Our target is the lipocalin-like domain-containing protein from Runella.

Target sequence: MKSSSSIRNALFFVAFTLLFFSCQKEVEPSLADQVAGEYTGTYYTVGTTRISLPATNAAGVVATSKISVTKVGDESANFKVTFTLTDKAGKAADSFQTYDGLILKKTTTGEIEGYQGSTKLVTFINGELGVIAPDPTPSKTVVFYGKKN

Starting antibody Fv, numbered sequentially along each chain: VH: EVQLQESGPSLVKPSQTLSLTCSVTGDSVPNRFRSWIRKFPGNKLEYMGYIDLMGETDYHPSLKSRISITRDTSKNQYYLQLNSVTTEDTATYYCARNDFIYWGQGTSVTVSS VL: DIVLTQSPATLSVTPGDSVSLSCRASQSVSNYLHWYQQKSHESPRLLIKYASTLLSGIPSRFSGSGSGTDFTLSINSVETEDFGMYFCQQTLSDPPTFGGGTKLEIK

Here is the predicted structure of the unmutated complex.
């Protein structure tokens, strides 16, 4: 008795009764469906140091970020971080970190992780996305964090 | 495909300033720590310093008084300046992303009168 | 600075031989020890990160082991393309430092 057309869930008043009787299969969202979308960057870390975004350096340059996640398959996605530096005159320059075709895996505690081979490059924990730029020096590893728009 | 390429003079006179450019394609300079490394005659490698995402730098203690690493994000380039060079600065200079996966081809610099 | 001492300085072998290259750190670097190959007129090429993790595209005849202060790069059945310089590098403590290298040459 489950299902819906895509609109059966008018969540309105609903619908009652009747509501659970629109016949459409309920499909659990894939791992890629759960992470796909557009994210506003909220902070990044360098090692253990957290830098809230927007951030301003001593020269008055303002950093912001956003993250775009595009589904490739049910358990794979592309991740693109845009890191924008805006100078005191308001001139912005974009830079990008991209990972294509990361393999998504679910942990035993329900988090989603993204891998390139054996290397973890993405975390998704309680709606917070983290995109990892590894550095062999631990205090220089960068992680960009964001929340879905 | 990420590529890094060094450019600059191959000969510099003692007491002058060595200036090198790293041009980056297929990657964005501010997205990672960016570094300069040099290799002396005799195969000794020395990490010279870095520039980070926000443009902040740190340098090898022995070079700190005379080195400068800068960047131009609109050109997707970063730079090495080494002041007051001596013959002991004769080396092959490399730019590298600080994960050391991507290196430039290296540029040979001789300091000689 | 953490000093890395590589031995031997030169290793002369015939293709098909198996070899081990040593890197010793002046203090513990945990597993923050990496191995590079540099052939003549080329830039360094990262082979192994974190003591034992082989980078994608590197032949499986390369392997790394060790932790703390003693590290080994092994090459099973050396091929002619493997001749050149090998460097270890630590990244636990700034500045990152490199070993003096081992030259692998044809006998």
């Amino acid at each position: 008795m489950k299902s819906s057309s895509s609109i059966r869930n008018a969540l309105f008043f609903v619908a009652f009764t009747l509501l659970f009787f629109s016949c459409q299969k309920e499909v659990e969202p894939s791992l890629a469906d759960q992470v796909a979308g557009e994210y506003t960057g909220t902070y990044y870390t360098v090692g253990t140091t957290r830098i809230s975004l927007p951030a301003t350096n001593a020269a008055g340059v303002v950093a912001t970020s956003k993250i775009s996640v595009t589904k490739v398959g049910d358990e794979s996605a592309n991740f693109k971080v845009t890191f924008t530096l805006t100078d005191k005159a308001g001139k912005a320059a974009d830079s990008f970190q991209t990972y294509d075709g990361l393999i998504l895996k679910k942990t035993t505690t329900g988090e989603i992780e993204g891998y390139q081979g054996s290397t973890k490059l993405v975390t998704f924990i309680n709606g917070e996305l983290g995109v990892i730029a590894p550095d062999p020096t631990p205090s220089k590893t960068v992680v960009f964090y964001g929340k879905k728009n | 495909e990420v590529q890094l390429q060094e450019s600059g003079p191959s000969l510099v006179k003692p007491s002058q300033t060595l200036s090198l450019t790293c041009s980056v394609t297929g990657d964005s300079v501010p997205n990672r720590f960016r570094s300069w490394i040099r290799k002396f005659p005799g195969n000794k490698l020395e990490y010279m310093g870095y520039i980070d995402l926000m443009g902040e730098t740190d340098y090898h203690p022995s070079l700190k008084s005379r080195i400068s690493i800068t960047r131009d994000t609109s050109k997707n380039q970063y730079y090495l300046q080494l002041n007051s060079v001596t013959t002991e600065d004769t080396a092959t200079y490399y730019c590298a992303r600080n994960d050391f996966i991507y290196w430039g081809q290296g540029t040979s610099v001789t300091v000689s009168s | 600075d953490i000093v890395l001492t590589q031995s031997p300085a030169t290793l002369s072998v015939t293709p098909g031989d198996s070899v081990s290259l040593s890197c010793r750190a002046s203090q513990s670097v945990s597993n923050y020890l990496h191995w590079y190959q540099q052939k003549s007129h080329e830039s360094p090429r990262l082979l192994i990160k974190y003591a034992s993790t082989l980078l994608s595209g590197i032949p499986s005849r390369f392997s790394g082991s060790g932790s703390g202060t003693d590290f080994t790069l092994s090459i099973n059945s050396v091929e002619t393309e493997d001749f050149g310089m090998y460097f270890c590098q630590q990244t636990l403590s700034d500045p990152p430092t490199f070993g003096g290298g081992t030259k692998l040459e044809i006998k």

All structures and binding effects here are computed, and none of these antibodies has been made or tested.

## Design 1: heavy position 28

We begin with heavy S28Y, which is predicted to stabilize the complex. The original serine, in CDR-H1, rests against the target's Ser95 and hydrogen-bonds to the backbone of Phe96. Tyrosine gives up that bond but lies against both residues. The extra surface it covers along this strand seems to be worth more than the bond. This becomes our working design.

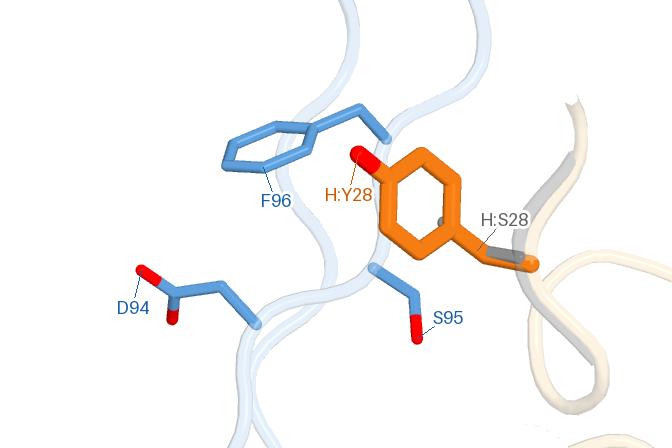
Heavy S28Y beside target Asp94, Ser95 and Phe96, with the old side chain gray, the new one orange and the target's residues blue. Each close-up shows one of several predicted models, with close polar atoms joined by dashes; the text counts only contacts that most of the models share.

## Design 2: heavy 98 and light 49

With heavy N98L/light K49M, the modelled interaction gets much weaker. Heavy Asn98, in CDR-H3, donates a hydrogen bond to the target's Asp135, while light Lys49, in the framework, only grazes target Thr119. The variant has no reliable pose to inspect. Leucine cannot hydrogen-bond to a carboxylate, which makes it a suspect, but we cannot separate the two substitutions. We keep design 1.

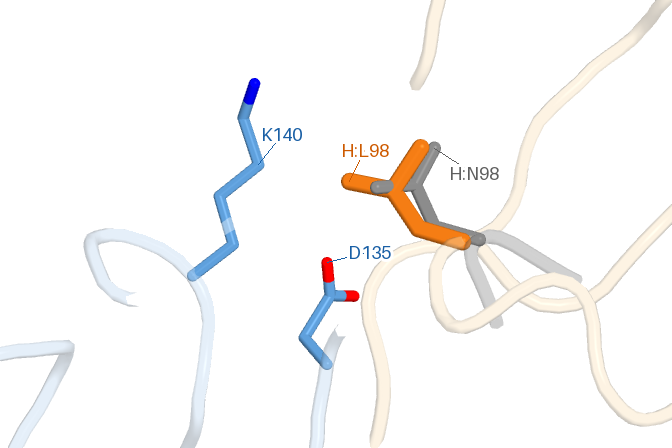
Heavy N98L with target Asp135 and Lys140.

## Design 3: heavy 56 and light 91

Heavy E56S/light T91F is predicted to be severely damaging. Heavy Glu56 has only a glancing contact with target Asn57. Light Thr91, in CDR-L3, is much more involved: it hydrogen-bonds to the backbone of target Pro136 and sits against Pro136 and Thr137. Phenylalanine removes the hydroxyl and adds a large ring, so it may simply not fit, though the complex is too uncertain to show this. Neither substitution is kept.

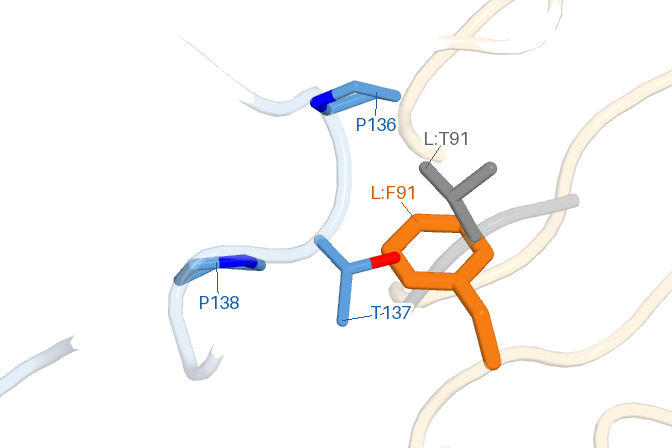
Light T91F with target Pro136, Thr137 and Pro138.

## Design 4: heavy 99 and light 91

Next comes heavy D99G/light T91I, a far poorer predicted binder. Heavy Asp99 skims the target loop from Pro134 to Pro136, and the glycine replacing it makes a backbone hydrogen bond to Asp135. Light Ile91 still touches target Thr137 but loses both the bond and the packing with Pro136. Light Tyr50 picks up a bond to that proline's backbone, while heavy Phe100 loses contact with it. The new bonds apparently do not make up for the disturbed fit around Pro136, and we stay with design 1.

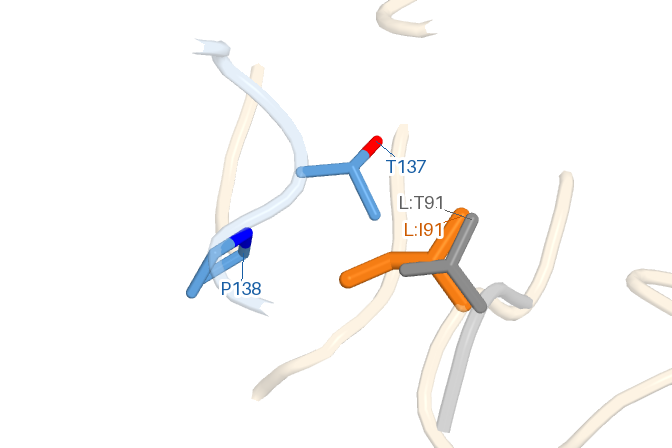
Light T91I near target Thr137 and Pro138, with the old binder laid onto the new pose.

## Design 5: heavy position 53

On its own, heavy L53F is expected to reduce affinity sharply. Leu53, in CDR-H2, nestles against a hydrophobic patch formed by target Phe83, Val142 and Phe144. Phenylalanine reaches the same residues, but its neighbours suffer: heavy Pro30, Arg32 and Met54 come away from target Leu85, Ala133 and Ala55, respectively. The chemistry suits the patch, so size or shape is the likely problem, with the ring propping the surfaces apart. Leucine stays.

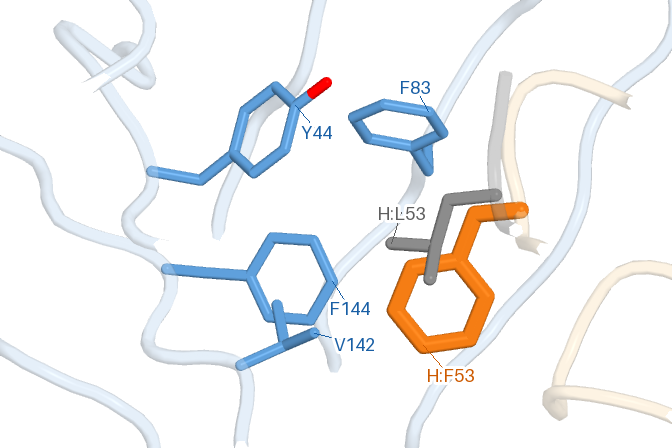
Heavy L53F among target Tyr44, Phe83, Val142 and Phe144.

## Design 6: heavy 31 and light 94

The pair heavy N31S/light D94N is predicted to destabilize the complex considerably. Heavy Asn31 hydrogen-bonds to the backbone of target Phe96, whereas the shorter serine just brushes Ser95. Light Asp94 forms a salt bridge with target Lys140, which neutral asparagine hardly touches. Nearby, heavy Tyr28 shifts from target Phe96 toward target Asp94. Both substitutions look conservative, yet each removes a specific polar contact, and either could be responsible. Both are set aside.

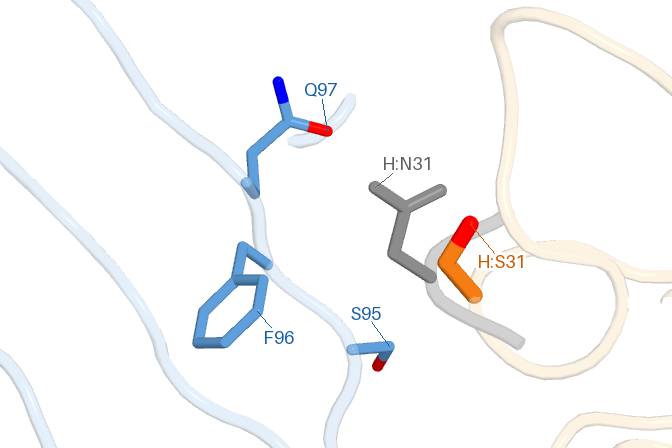
Heavy N31S beside target Ser95, Phe96 and Gln97.

## Design 7: heavy 98 and light 32

For heavy N98R/light Y32R, the modelled interaction gets weaker. Heavy Arg98 turns the hydrogen bond with target Asp135 into a salt bridge and also bonds to Thr137. Light Arg32, in CDR-L1, keeps the tyrosine's contact with target Pro138 and adds bonds to the backbone of Asp135 and Pro136.

That sounds attractive, but heavy Phe100 and light His34 both leave target Pro136, and heavy Arg32 leaves Ala133. Two long, charged side chains may crowd this loop at the expense of its packing. Design 1 remains the working design.

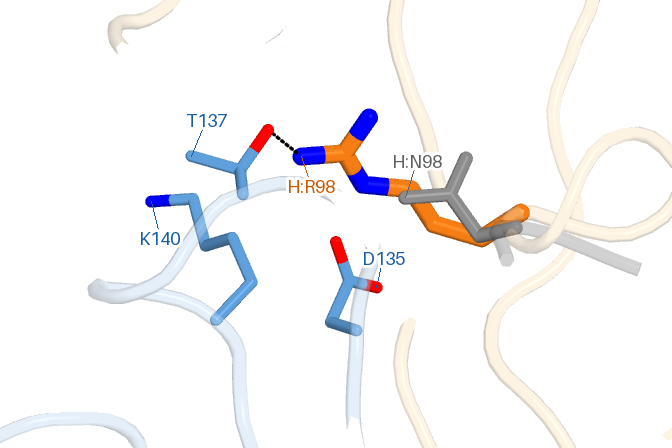
Heavy N98R with target Asp135, Thr137 and Lys140.

## Design 8: heavy 53 and 99

Heavy L53T/D99S gives a much poorer predicted binder, and no dependable pose emerges. Heavy Asp99 has only light contacts with the target loop to lose, while Leu53 covers target Phe83, Val142 and Phe144. A smaller, more polar threonine would plausibly leave that patch underfilled, although the serine may contribute too. We carry neither forward.

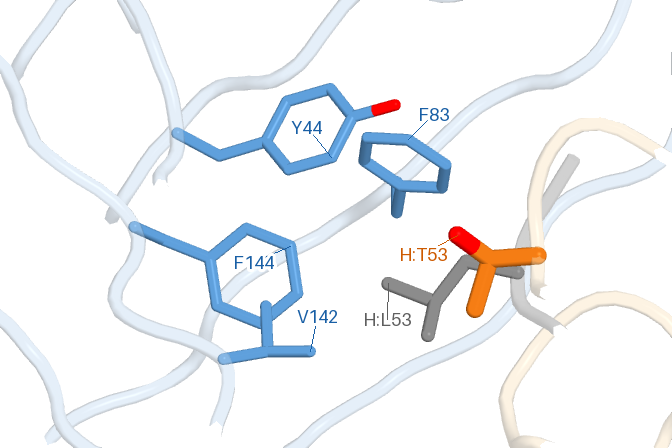
Heavy L53T with target Tyr44, Phe83, Val142 and Phe144.

## Design 9: heavy 54 and light 32

Heavy M54R/light Y32F is expected to reduce affinity greatly. Heavy Met54 lies against target Ala55, Asn57 and Ala63, with a backbone hydrogen bond to Asn57. Arginine makes only fleeting contact with target Tyr44, Ile51 and Asn57, and neighbouring heavy Leu53 loses Phe83. Light Phe32, meanwhile, meets target Pro138 just as tyrosine does. The contacts therefore point toward the arginine, a charge at a largely nonpolar site, though it is not tried alone. The working design is unchanged.

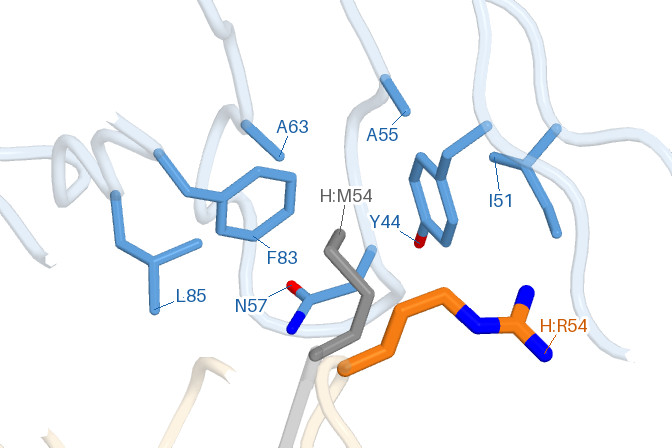
Heavy M54R amid target Tyr44, Ile51, Ala55, Asn57, Ala63, Phe83 and Leu85.

## Design 10: heavy 98 and 101

Now take heavy N98H/I101P, which is predicted to be advantageous. Histidine preserves the hydrogen bond to target Asp135 and adds packing against Asp135 and Lys140. Heavy Asp99 also settles against Asp135, while light His34 loses Pro136.

Heavy position 101 makes no lasting target contact as either residue, so any effect of proline is probably indirect, perhaps through the shape of CDR-H3. A compact ring that can still donate a hydrogen bond may suit position 98, but the credit belongs to the pair. Both enter the working design.

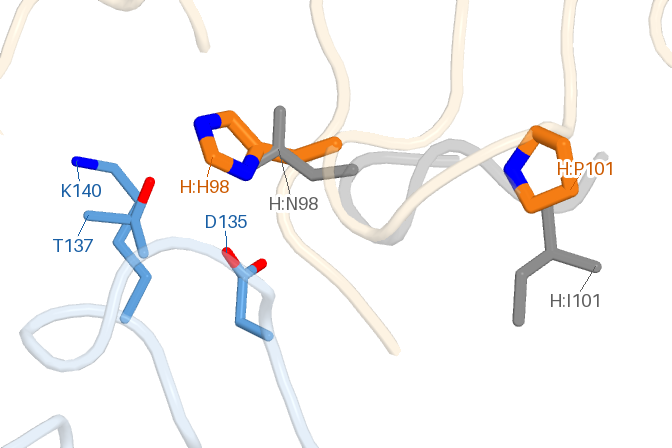
Heavy N98H/I101P with target Asp135, Thr137 and Lys140.

## Design 11: heavy 33 and light 32

Against this new background, heavy F33N/light Y32R is predicted to destabilize the complex. Heavy Phe33 rests on target Val46 and Lys140, and asparagine trades that for a hydrogen bond to Asp135. Light Arg32 again keeps target Pro138 and bonds to the backbone of Asp135 and Pro136.

Heavy Asn31 gains contacts with target Phe96 and Gln97, but heavy Tyr28 loses Ser95 and Phe96, and heavy Pro30 loses Leu85. As in design 7, added hydrogen bonds seem not to repay lost packing. We keep design 10.

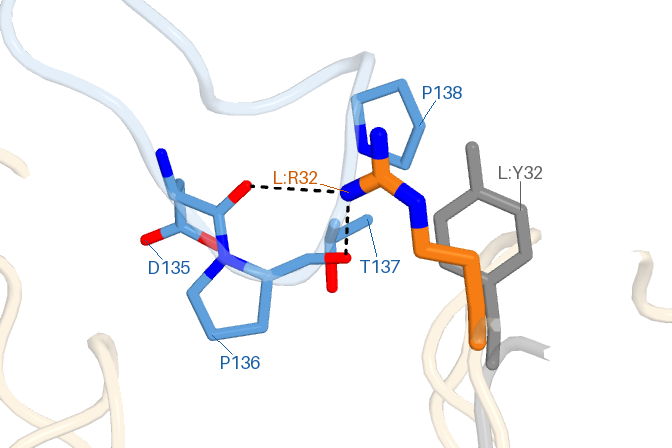
Light Y32R with target Asp135, Pro136, Thr137 and Pro138.

## Design 12: heavy 28 and light 95

With heavy Y28K/light P95L, the modelled interaction gets stronger. Lysine lies against target Ser95 and Phe96 as tyrosine does, suggesting that this position needs reach more than aromaticity. Light Leu95 just grazes target Lys140, where proline has no steady contact.

Elsewhere, hydrogen bonds appear from heavy Asn31's backbone to target Gln97, from heavy Arg32 to target Tyr99, and from light Asp94's backbone to target Lys140. Heavy Met54 loses target Thr56. Replacing proline may let CDR-L3 adjust, but we cannot assign the gain to one substitution. This is now the working design.

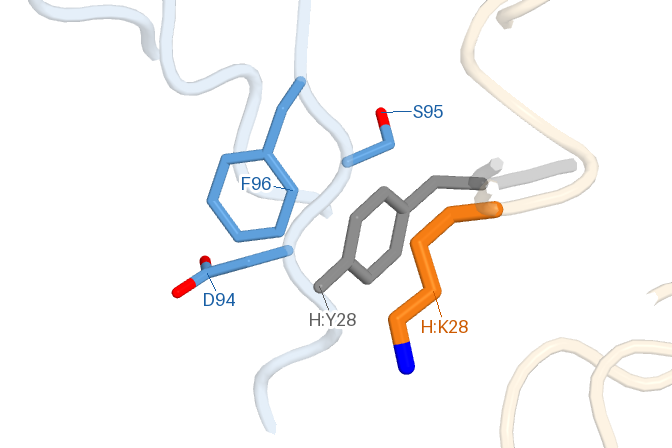
Heavy Y28K beside target Asp94, Ser95 and Phe96.

## Design 13: light position 91

Light T91W is predicted to be highly damaging. Threonine packs against target Pro136 and hydrogen-bonds to the backbone there and, through its own backbone, to Thr137. With tryptophan, no trustworthy pose is found. This time the substitution stands alone, and together with the phenylalanine and isoleucine variants it suggests a tight site suited to a small, hydroxyl-bearing residue. Threonine stays.

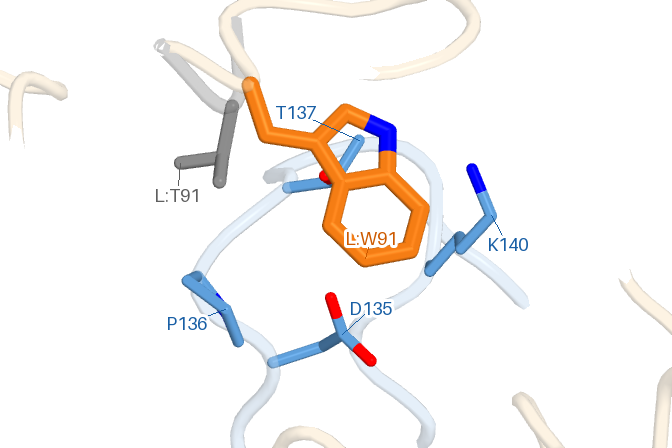
Light T91W laid onto the earlier design's pose, with target Asp135, Pro136, Thr137 and Lys140.

## Design 14: heavy 32 and 98

Heavy R32P/H98N is expected to reduce affinity by a wide margin. Heavy Arg32 hydrogen-bonds to target Gln97 and Tyr99 and leans on Ala133, whereas proline touches only Val142. Heavy Asn31 also loses its bonds to target Phe96 and Gln97, and heavy Pro30 loses Leu85, so proline may be distorting CDR-H1. The restored heavy Asn98 scarcely reaches target Asp135 or Lys140, both of which histidine engages. Since asparagine bonds to Asp135 in earlier designs, its surroundings probably matter. We keep design 12.

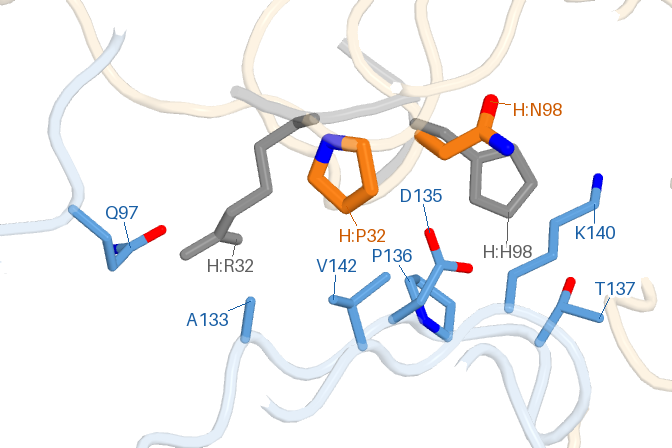
Heavy R32P/H98N with target Gln97, Ala133, Asp135, Pro136, Thr137, Lys140 and Val142.

## Design 15: heavy position 32

Heavy R32K is predicted to be tolerated, with essentially no change in binding. Lysine keeps the hydrogen bond to target Gln97 but gives up Tyr99 and Ala133. In exchange, heavy His98 meets target Thr137, and heavy Asp99 no longer sits close to the like-charged Asp135. These changes may roughly cancel. With no clear gain, arginine stays.

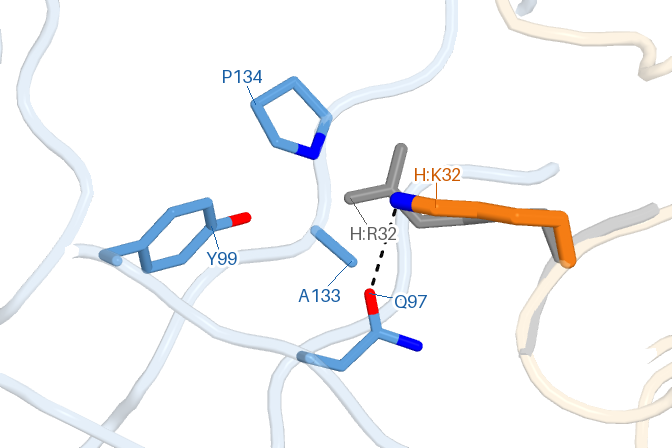
Heavy R32K with target Gln97, Tyr99, Ala133 and Pro134.

## What the predictions favor

Design 12 is the best overall, a far better predicted binder than the start, with a confidently modelled interface. It carries heavy S28K/N98H/I101P and light P95L.

Final sequence: VH: EVQLQESGPSLVKPSQTLSLTCSVTGDKVPNRFRSWIRKFPGNKLEYMGYIDLMGETDYHPSLKSRISITRDTSKNQYYLQLNSVTTEDTATYYCARHDFPYWGQGTSVTVSS VL: DIVLTQSPATLSVTPGDSVSLSCRASQSVSNYLHWYQQKSHESPRLLIKYASTLLSGIPSRFSGSGSGTDFTLSINSVETEDFGMYFCQQTLSDLPTFGGGTKLEIK

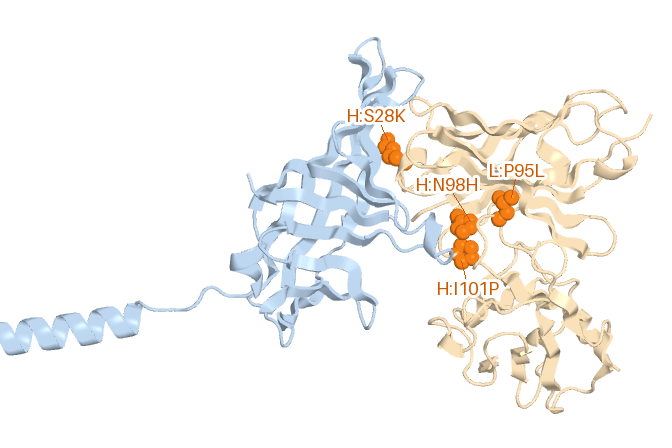
The whole final complex, with the target pale blue, the binder pale orange and the side chains that differ from the start as orange spheres.

Along the target strand from Ser95 to Tyr99, the predictions favor a long side chain at heavy 28, asparagine at heavy 31 to bond to the backbone, and a long hydrogen-bond donor, arginine or lysine, at heavy 32. On the hydrophobic face, they favor well-fitted nonpolar residues: heavy Pro30 on target Leu85, Phe33 on Val46, Leu53 on Phe83, Val142 and Phe144, and Met54 on Ala55 and Ala63.

Around the target's Asp135 to Lys140, they favor histidine at heavy 98, accompanied by proline at 101, and a small threonine at light 91. Rings from heavy Phe100 and light Tyr50 cover target Pro136, light Tyr32 covers Pro138, and the acidic light Asp94 pairs with Lys140.

The clearest things to avoid are extra bulk at light 91 and heavy 53. On the weaker evidence of paired substitutions, the predictions also discourage proline at heavy 32, charge at heavy 54, and new polar contacts that come at the cost of close packing.